# Minibinder substitutions against a bacterial ABM domain-containing protein

The target was a bacterial ABM domain-containing protein.

Target sequence: MPENLTVIAHLRAKPGQETALRDALTALVEPTLREPGCIAYDLHVAVDEAGSFHFHEVWRGPDEHAANLQRPHLRAFLAQADDLLDGDIHVNLLRRLAPVT

Starting binder sequence: SLSFRSEEDARRNARRIARIVEREYGRRVGVPGGYYAAALLDERVPILTLLARGPSGSYTIITVPLADFTEEEREEIRRLFREAEARR

Structure prediction before any mutation:
Amino acid sequence: MPENLTVIAHLRAKPGQETALRDALTALVEPTLREPGCIAYDLHVAVDEAGSFHFHEVWRGPDEHAANLQRPHLRAFLAQADDLLDGDIHVNLLRRLAPVT
Amino acid sequence: SLSFRSEEDARRNARRIARIVEREYGRRVGVPGGYYAAALLDERVPILTLLARGPSGSYTIITVPLADFTEEEREEIRRLFREAEARR
């Protein structure tokens, strides 16, 4: 069984906070890619909804993903979340079944 | 900063903390199908981060500013984290 963990996280900006949220999320990318066990950490914005963002993440395992939640850069972002986010952060933990290519 | 070290501790402490949060926010903490959460508290970051487990392996990260609680509630939350840390 593959042990890599795929994570999809969805975040939505409060109206008027779309650019601020994008900038805050973009700032997470480089530090997160340097974490042990981070294989991928890709930020996306929805095609037809400004302020709707997704991370596509791949971690070597669930322990490395759990450690990410305690990193100083993620905790600093979460301190801003009440000011930036519309609602809560929704996270799906997934096991990849296929790449076709 | 404090984190829960076992699933058993996480479930017990998360339910106690969730009751405090639900009292202040109504139904915000509850996730349909979610029955326990982990929680993080960091003295340099004045928020409570709560993980509410949903169906099918999903979860929700809920952030609650500590300023939204009463001092009594903040003291209770801090005590719960200290108790969890001491058991580890």
């Amino acid at each position: 069984m593959p042990e890599n963990l795929t994570v999809i996280a969805h975040l939505r900006a409060k109206p008027g906070q779309e650019t601020a949220l994008r900038d805050a999320l973009t700032a997470l990318v480089e530090p997160t890619l340097r974490e042990p066990g981070c294989i991928a950490y890709d930020l996306h914005v929805a095609v037809d909804e400004a302020g709707s963002f997704h991370f596509h993440e791949v971690w070597r395992g669930p322990d490395e993903h759990a450690a990410n939640l305690q990193r100083p850069h993620l905790r600093a972002f979460l301190a801003q979340a009440d000011d930036l986010l519309d609602g809560d952060i929704h996270v799906n933990l997934l096991r990849r079944l296929a790449p076709v290519t | 900063s404090l984190s829960f070290r076992s699933e058993e501790d996480a479930r017990r402490n998360a339910r106690r903390i969730a009751r405090i949060v639900e009292r202040e926010y109504g139904r915000r903490v509850g996730v349909p199908g979610g029955y326990y959460a982990a929680a993080l508290l960091d003295e340099r970051v004045p928020i409570l981060t709560l993980l509410a487990r949903g169906p099918s392996g999903s979860y929700t990260i809920i952030t609650v500013p500590l300023a939204d609680f009463t001092e009594e509630e903040r003291e209770e939350i801090r005590r719960l984290f200290r108790e969890a840390e001491a058991r580890r």

All structures and effects reported here were computed rather than measured, and real binding may differ.

## The binder's third strand and its surroundings

Round 1 combined R28K, D42A and I61V. Binder Arg28 had no lasting target contact, Asp42 formed a salt bridge with target Arg75, and Ile61 hydrogen-bonded through its backbone to target Ile89 while resting against Ile89 and Val91. The result was a predicted loss, with no reliable placement of the binder. Removing a charge pair and shortening a hydrophobic side chain could each have contributed.

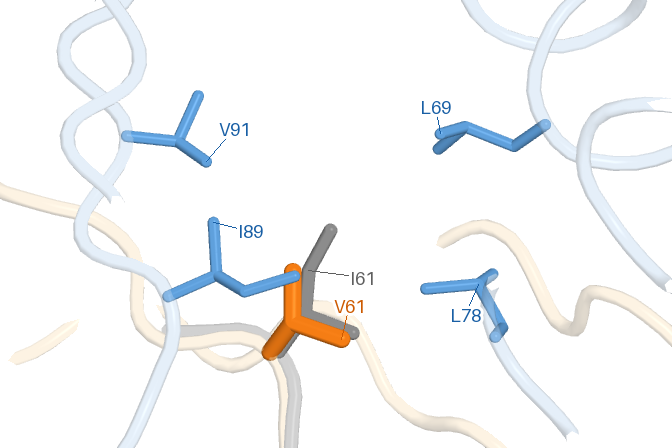
I61V, with the old side chain in gray, the new one in orange and target Leu69, Leu78, Ile89 and Val91 in blue. Here and below, any dashes link polar atoms that lie close in one sampled model; the description keeps to bonds found in a majority of the models.

Round 2 returned to the starting design with L51W, G57I and P65N. Binder Leu51 and Gly57 only grazed target Leu69 and Leu93, respectively, while Pro65 lay against target Asp82. Together the substitutions were predicted to diminish binding. The complex became uncertain, perhaps because the larger residues crowded the interface or the third strand lost proline's rigidity.

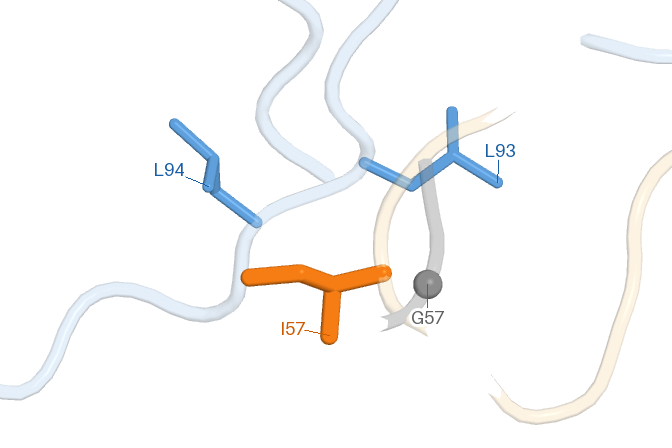
G57I beside target Leu93 and Leu94.

In round 3, T60P accompanied I61V. Binder Thr60, next to Ile61 in the third strand, had touched target Asp88 and hydrogen-bonded to His90. A predicted loss followed, without a dependable pose. Proline lacks an amide hydrogen and fits poorly within a sheet, so it may have distorted the strand that paired with the target.

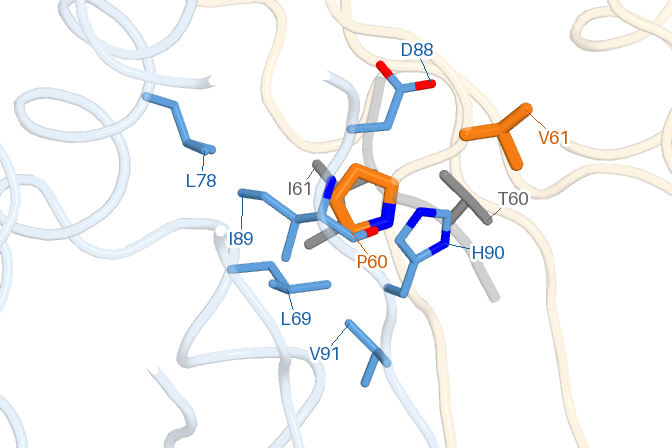
T60P and I61V laid onto the earlier pose, near target Asp88, Ile89, His90 and Val91.

Round 4 introduced D42N, I61H and T63I, altering the binder's partners for target Arg75, Ile89 and Val91, along with Thr63, which met target Leu78 and Ala81. Predicted binding fell, and no clear arrangement emerged. Asparagine cannot supply aspartate's charge, and histidine probably suited the nonpolar surroundings of position 61 poorly.

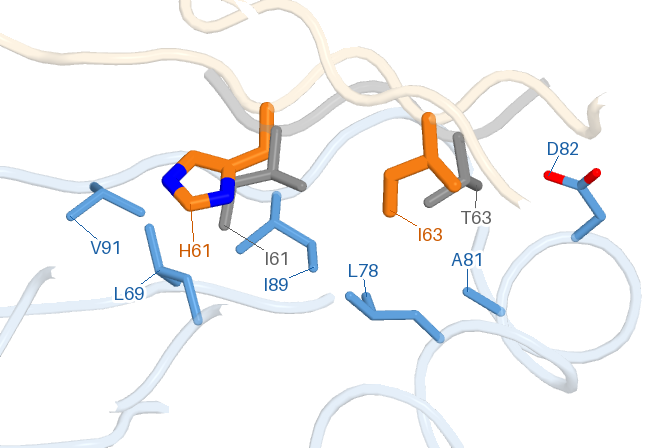
I61H and T63I among target Leu78, Ala81, Ile89 and Val91.

Round 5 paired D42Y, at the salt bridge, with Y59Q. Binder Tyr59 had hydrogen-bonded to target His65, paired its backbone with Val91 and leaned on Val91 and Leu93. This too gave a predicted loss and an unresolved pose. Glutamine can form hydrogen bonds, but may not have replaced the ring's reach and broad surface, and the charge at position 42 was also gone.

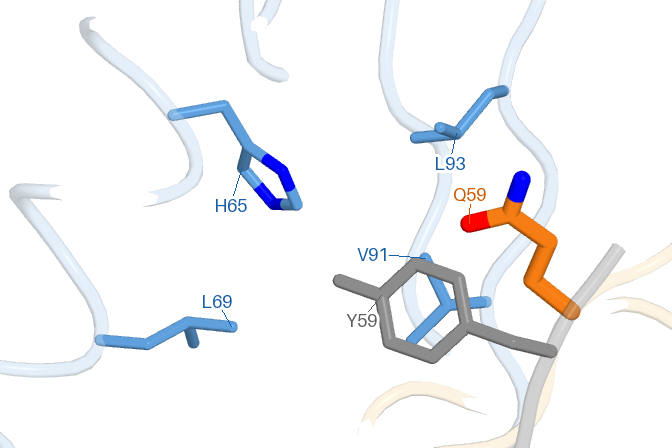
Y59Q near target His65, Val91 and Leu93.

Y59M and I61D, in round 6, changed the binder residues whose backbones paired with target Val91 and Ile89. Binding was predicted to diminish, and the binder could not be placed with confidence. Methionine lacks a hydroxyl to offer target His65, while aspartate would probably have been costly to bury among hydrophobic side chains.

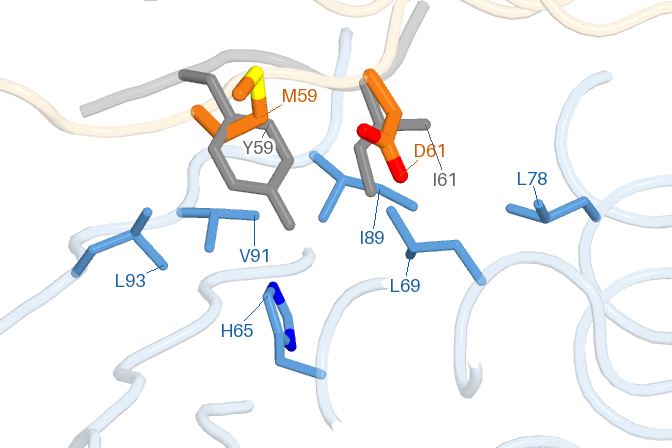
Y59M and I61D laid onto the earlier pose, near target His65, Ile89, Val91 and Leu93.

## The target surface around Leu78 and Ala79

Round 7 applied S1K, I47A and L51A to the still unchanged starting design. Binder Ser1 brushed target Arg75 and Leu51 brushed Leu69, whereas Ile47 sat against Leu78 and Ala79. The set produced a predicted loss, leaving the pose undefined. The alanines may have left hollows, and lysine added positive charge near an arginine.

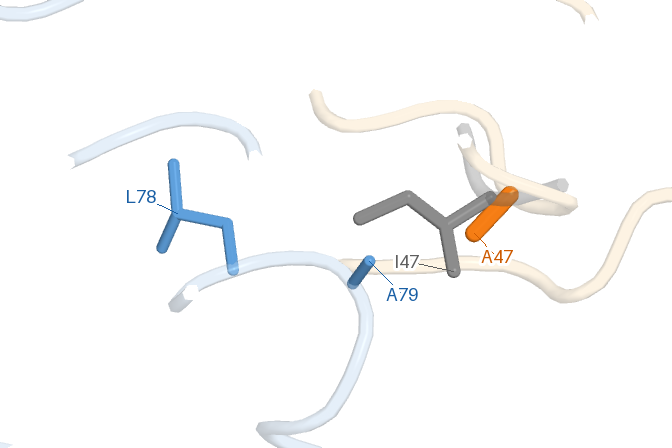
I47A facing target Leu78 and Ala79.

Round 8 revisited binder Ile47 and Leu51 with I47W and L51M, and added I62T, where the isoleucine had rested on target Asp88. Again the prediction was a loss, with no trustworthy complex. Taken with round 7, this suggested that position 47 might need a medium-sized side chain, although neither round tested it alone.

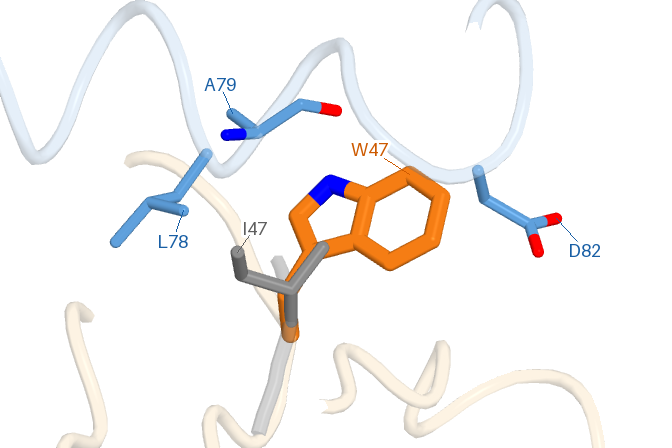
I47W near target Leu78, Ala79 and Asp82.

Round 9 brought together Y25L, V45W and I61L. Binder Tyr25 made no persistent target contact, Val45 touched target Ala79 from a loop, and Ile61 met target Ile89 and Val91. The outcome was a large predicted gain, and this variant became the best design so far. Trp45 spread across target Arg75, Ala76 and Ala79, while Leu25 stayed out of contact. Leu61 kept the backbone bond to target Ile89 but lost isoleucine's packing. The indole's wider coverage of the target helix was a plausible cause, though its share could not be separated.

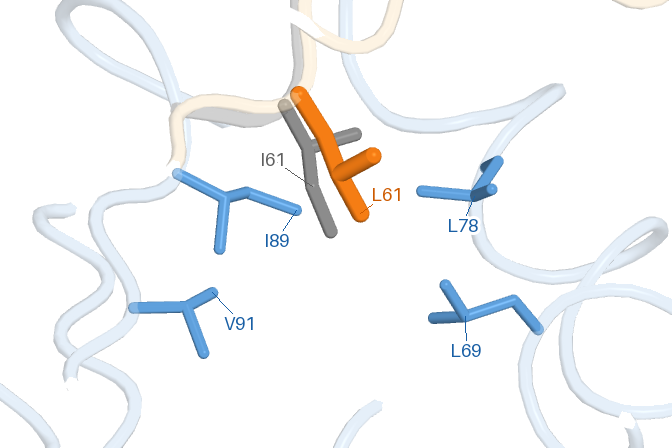
I61L among target Leu69, Leu78, Ile89 and Val91.

## Around target Asp88 and Asn92

Round 10 added G30F, T49L and I62H to the round 9 design. There, binder Gly30 had no regular target partner, Thr49 hydrogen-bonded to target Arg75, and Ile62 lay on target Asp88. A large predicted loss resulted, and the pose became unreliable. Leucine could not retain the threonine's hydrogen bond, and phenylalanine may have strained a loop that depended on glycine's flexibility.

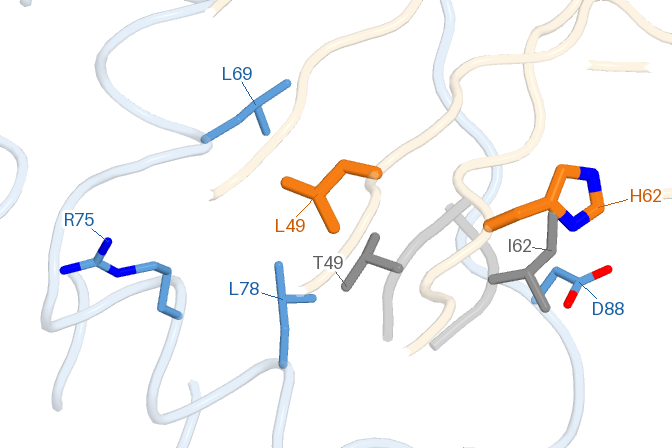
T49L and I62H with target Leu69, Arg75, Leu78 and Asp88.

Round 11 combined I62H, opposite target Asp88, with A10E and G54L, both at binder positions without stable target contacts. These were predicted to boost binding and were carried forward. His62 both touched and hydrogen-bonded to Asp88, a likely better match for a carboxylate than isoleucine, while Glu10 and Leu54 made no lasting contact. The histidine was therefore unlikely to explain round 10 by itself.

Elsewhere, binder Ser58 gained a hydrogen bond to target Asn92, and binder Arg44 came close to the like-charged target Arg75. Binder Arg27 lost a salt bridge to target Asp88, and Thr60 lost both its packing there and its hydrogen bond to target His90. The gain thus accompanied a wider rearrangement.

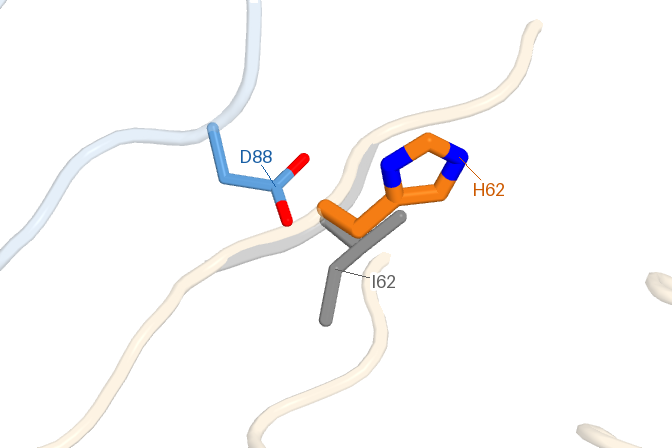
I62H opposite target Asp88.

Round 12 tested L40F and S58I on the round 11 design, in which binder Leu40 lightly touched target Gln70 and Arg75, and Ser58 lay against and bonded to Asn92. The pair brought a predicted loss. Phe40 only skimmed Arg75, Ile58 met target His90 instead of Asn92, and binder Tyr59 lost its hydrogen bond to target His65. The forfeited polar contacts probably outweighed the new packing.

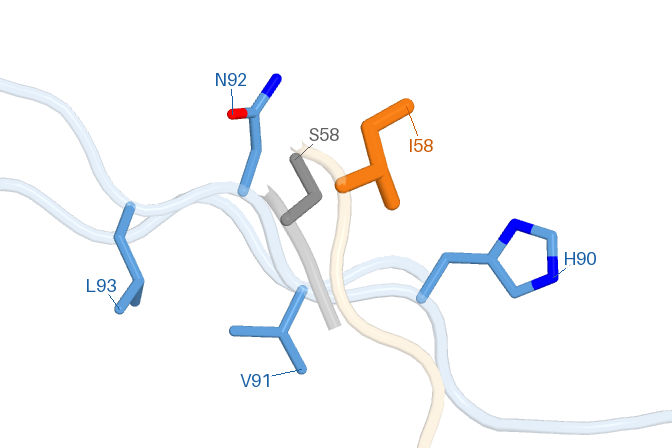
S58I near target His90, Val91, Asn92 and Leu93.

In round 13, W45L replaced the binder tryptophan covering target Arg75, Ala76 and Ala79, and S58P replaced the serine bonded to target Asn92. Predicted binding dropped sharply. Leu45 retained Arg75 and Ala79 but no longer reached Ala76, and Pro58 touched Asn92 without a hydrogen bond. The result was consistent with a preference for a broad ring at position 45 and a hydroxyl at 58, although proline may also have disturbed the strand.

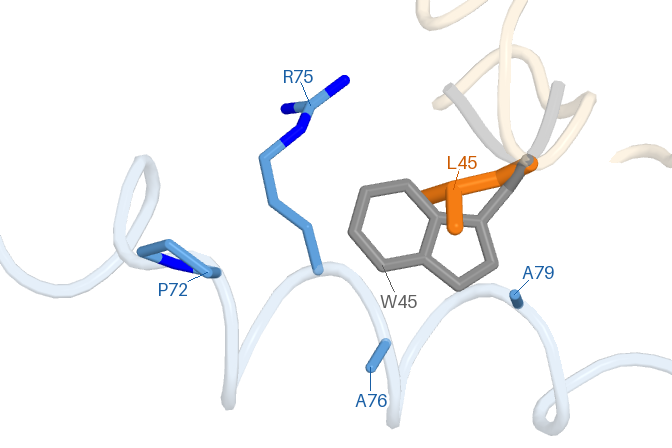
W45L over target Pro72, Arg75, Ala76 and Ala79.

## The binder's body and the region of target Arg75

Round 14 made N13V in the binder's first helix and L48V in its second strand, where neither original residue consistently touched the target. The combination yielded a predicted gain and replaced the round 11 design as the best design so far. Neither valine made steady target contact, but binder Arg27 formed a salt bridge with target Asp82, and binder Arg44 was no longer close to target Arg75. A shift in the binder's own packing may have improved these charge relationships indirectly.

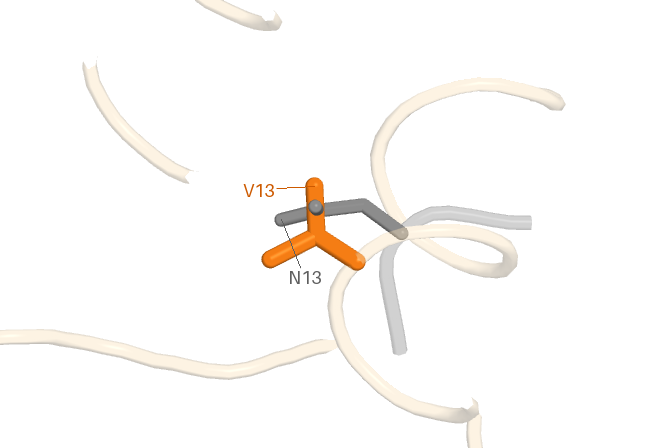
N13V, with no target residue near enough to be drawn.

Round 15 added L41G, T49L and A52V to that design. Binder Leu41 and Ala52 had no sustained target contacts, and Thr49 by then only grazed target Arg75 and Leu78. The substitutions were predicted to diminish binding greatly. Leu49 settled against Leu78, while Gly41 and Val52 remained out of contact. Binder Leu40 lost its packing on target Arg75, and Arg27 switched from target Asp82 to Asp88. Glycine may have loosened the first strand, but T49L had now appeared in two large predicted losses and was also suspect.

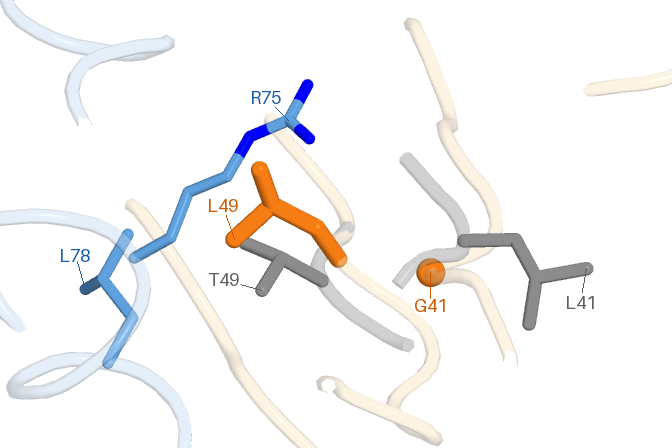
T49L and L41G with target Arg75 and Leu78.

Round 16 comprised S3R, L40Q and D42Y. Binder Ser3 had no fixed target partner, whereas Leu40 and Asp42 both pressed against target Arg75, the aspartate also forming its salt bridge. The predicted loss was large, and no convincing pose remained. Arginine offers both a nonpolar stem and a charged tip, and these substitutions probably spoiled the match to each.

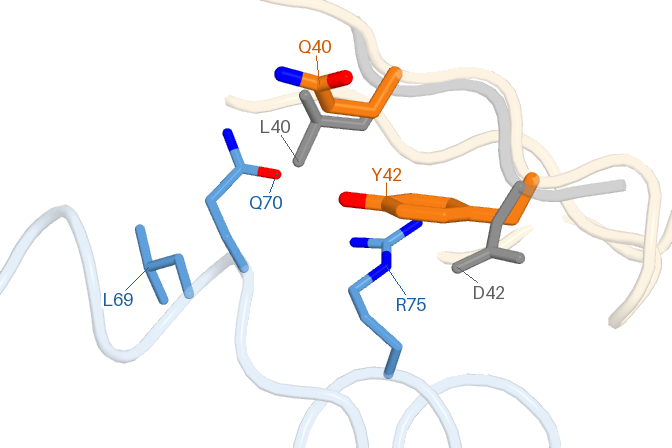
D42Y and L40Q laid onto the earlier pose, near target Leu69, Gln70 and Arg75.

Round 17 introduced L2I, L40K and Y59L. Binder Leu2 had rested on target Ala66 and Leu69, Leu40 on Arg75, and Tyr59 on Val91 and Leu93 while bonding to His65. A large predicted loss ensued, with the binder's position left in doubt. Lysine may have been repelled by Arg75, and leucine could not reproduce tyrosine's side-chain hydrogen bond.

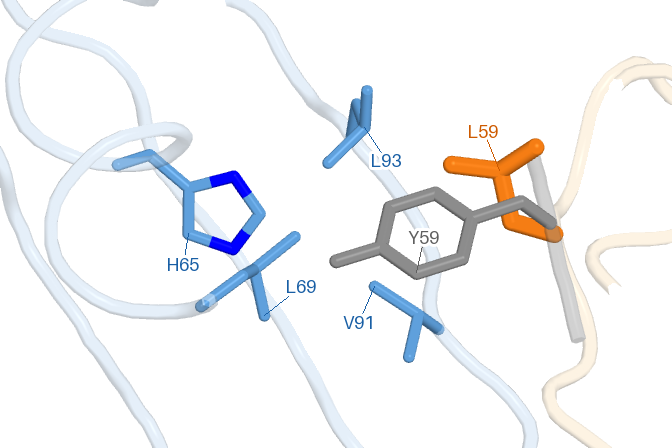
Y59L near target His65, Leu69, Val91 and Leu93.

## The interface as a whole

The best design overall came from round 14 and carried A10E, N13V, Y25L, V45W, L48V, G54L, I61L and I62H. It represented a large predicted gain over the start, and its interface was modelled with confidence.

Final binder sequence: SLSFRSEEDERRVARRIARIVERELGRRVGVPGGYYAAALLDERWPIVTLLARLPSGSYTLHTVPLADFTEEEREEIRRLFREAEARR

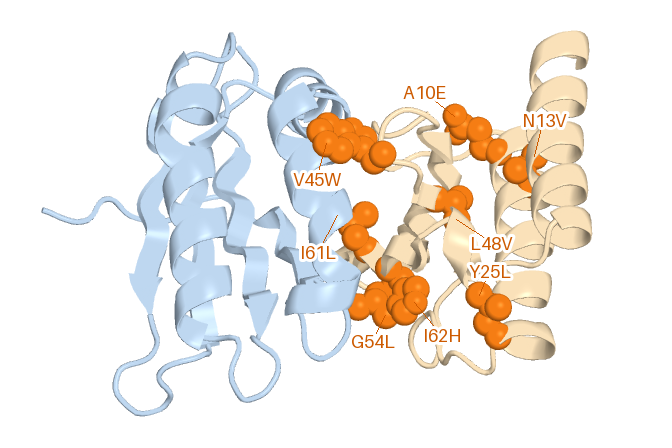
The final complex, with the target in pale blue, the binder in pale orange and side chains differing from the start as orange spheres.

The predictions favored a binder whose third strand paired with target Val91 and Ile89 through positions 59 and 61. Tyrosine suited 59, where it also reached target His65 and Leu93, and leucine suited 61. Polar side chains were favored alongside them, with binder Ser58 bonding to target Asn92 and His62 to Asp88.

Against the target's helices, the predictions favored a broad aromatic at binder position 45, medium aliphatic residues at 40 and 47, and aspartate at 42 to pair with target Arg75. Binder Leu2 covered target Ala66 and Leu69, while Arg27 and Pro65 met target Asp82, although binder Asp68 remained close to that same negative charge.

The predictions disfavored variants that put proline at binder position 58 or 60, a polar residue at 40 or 61, or leucine at 49, as well as those that gave up Asp42 or Tyr59. Because every round changed several residues, these preferences remained inferences from combinations.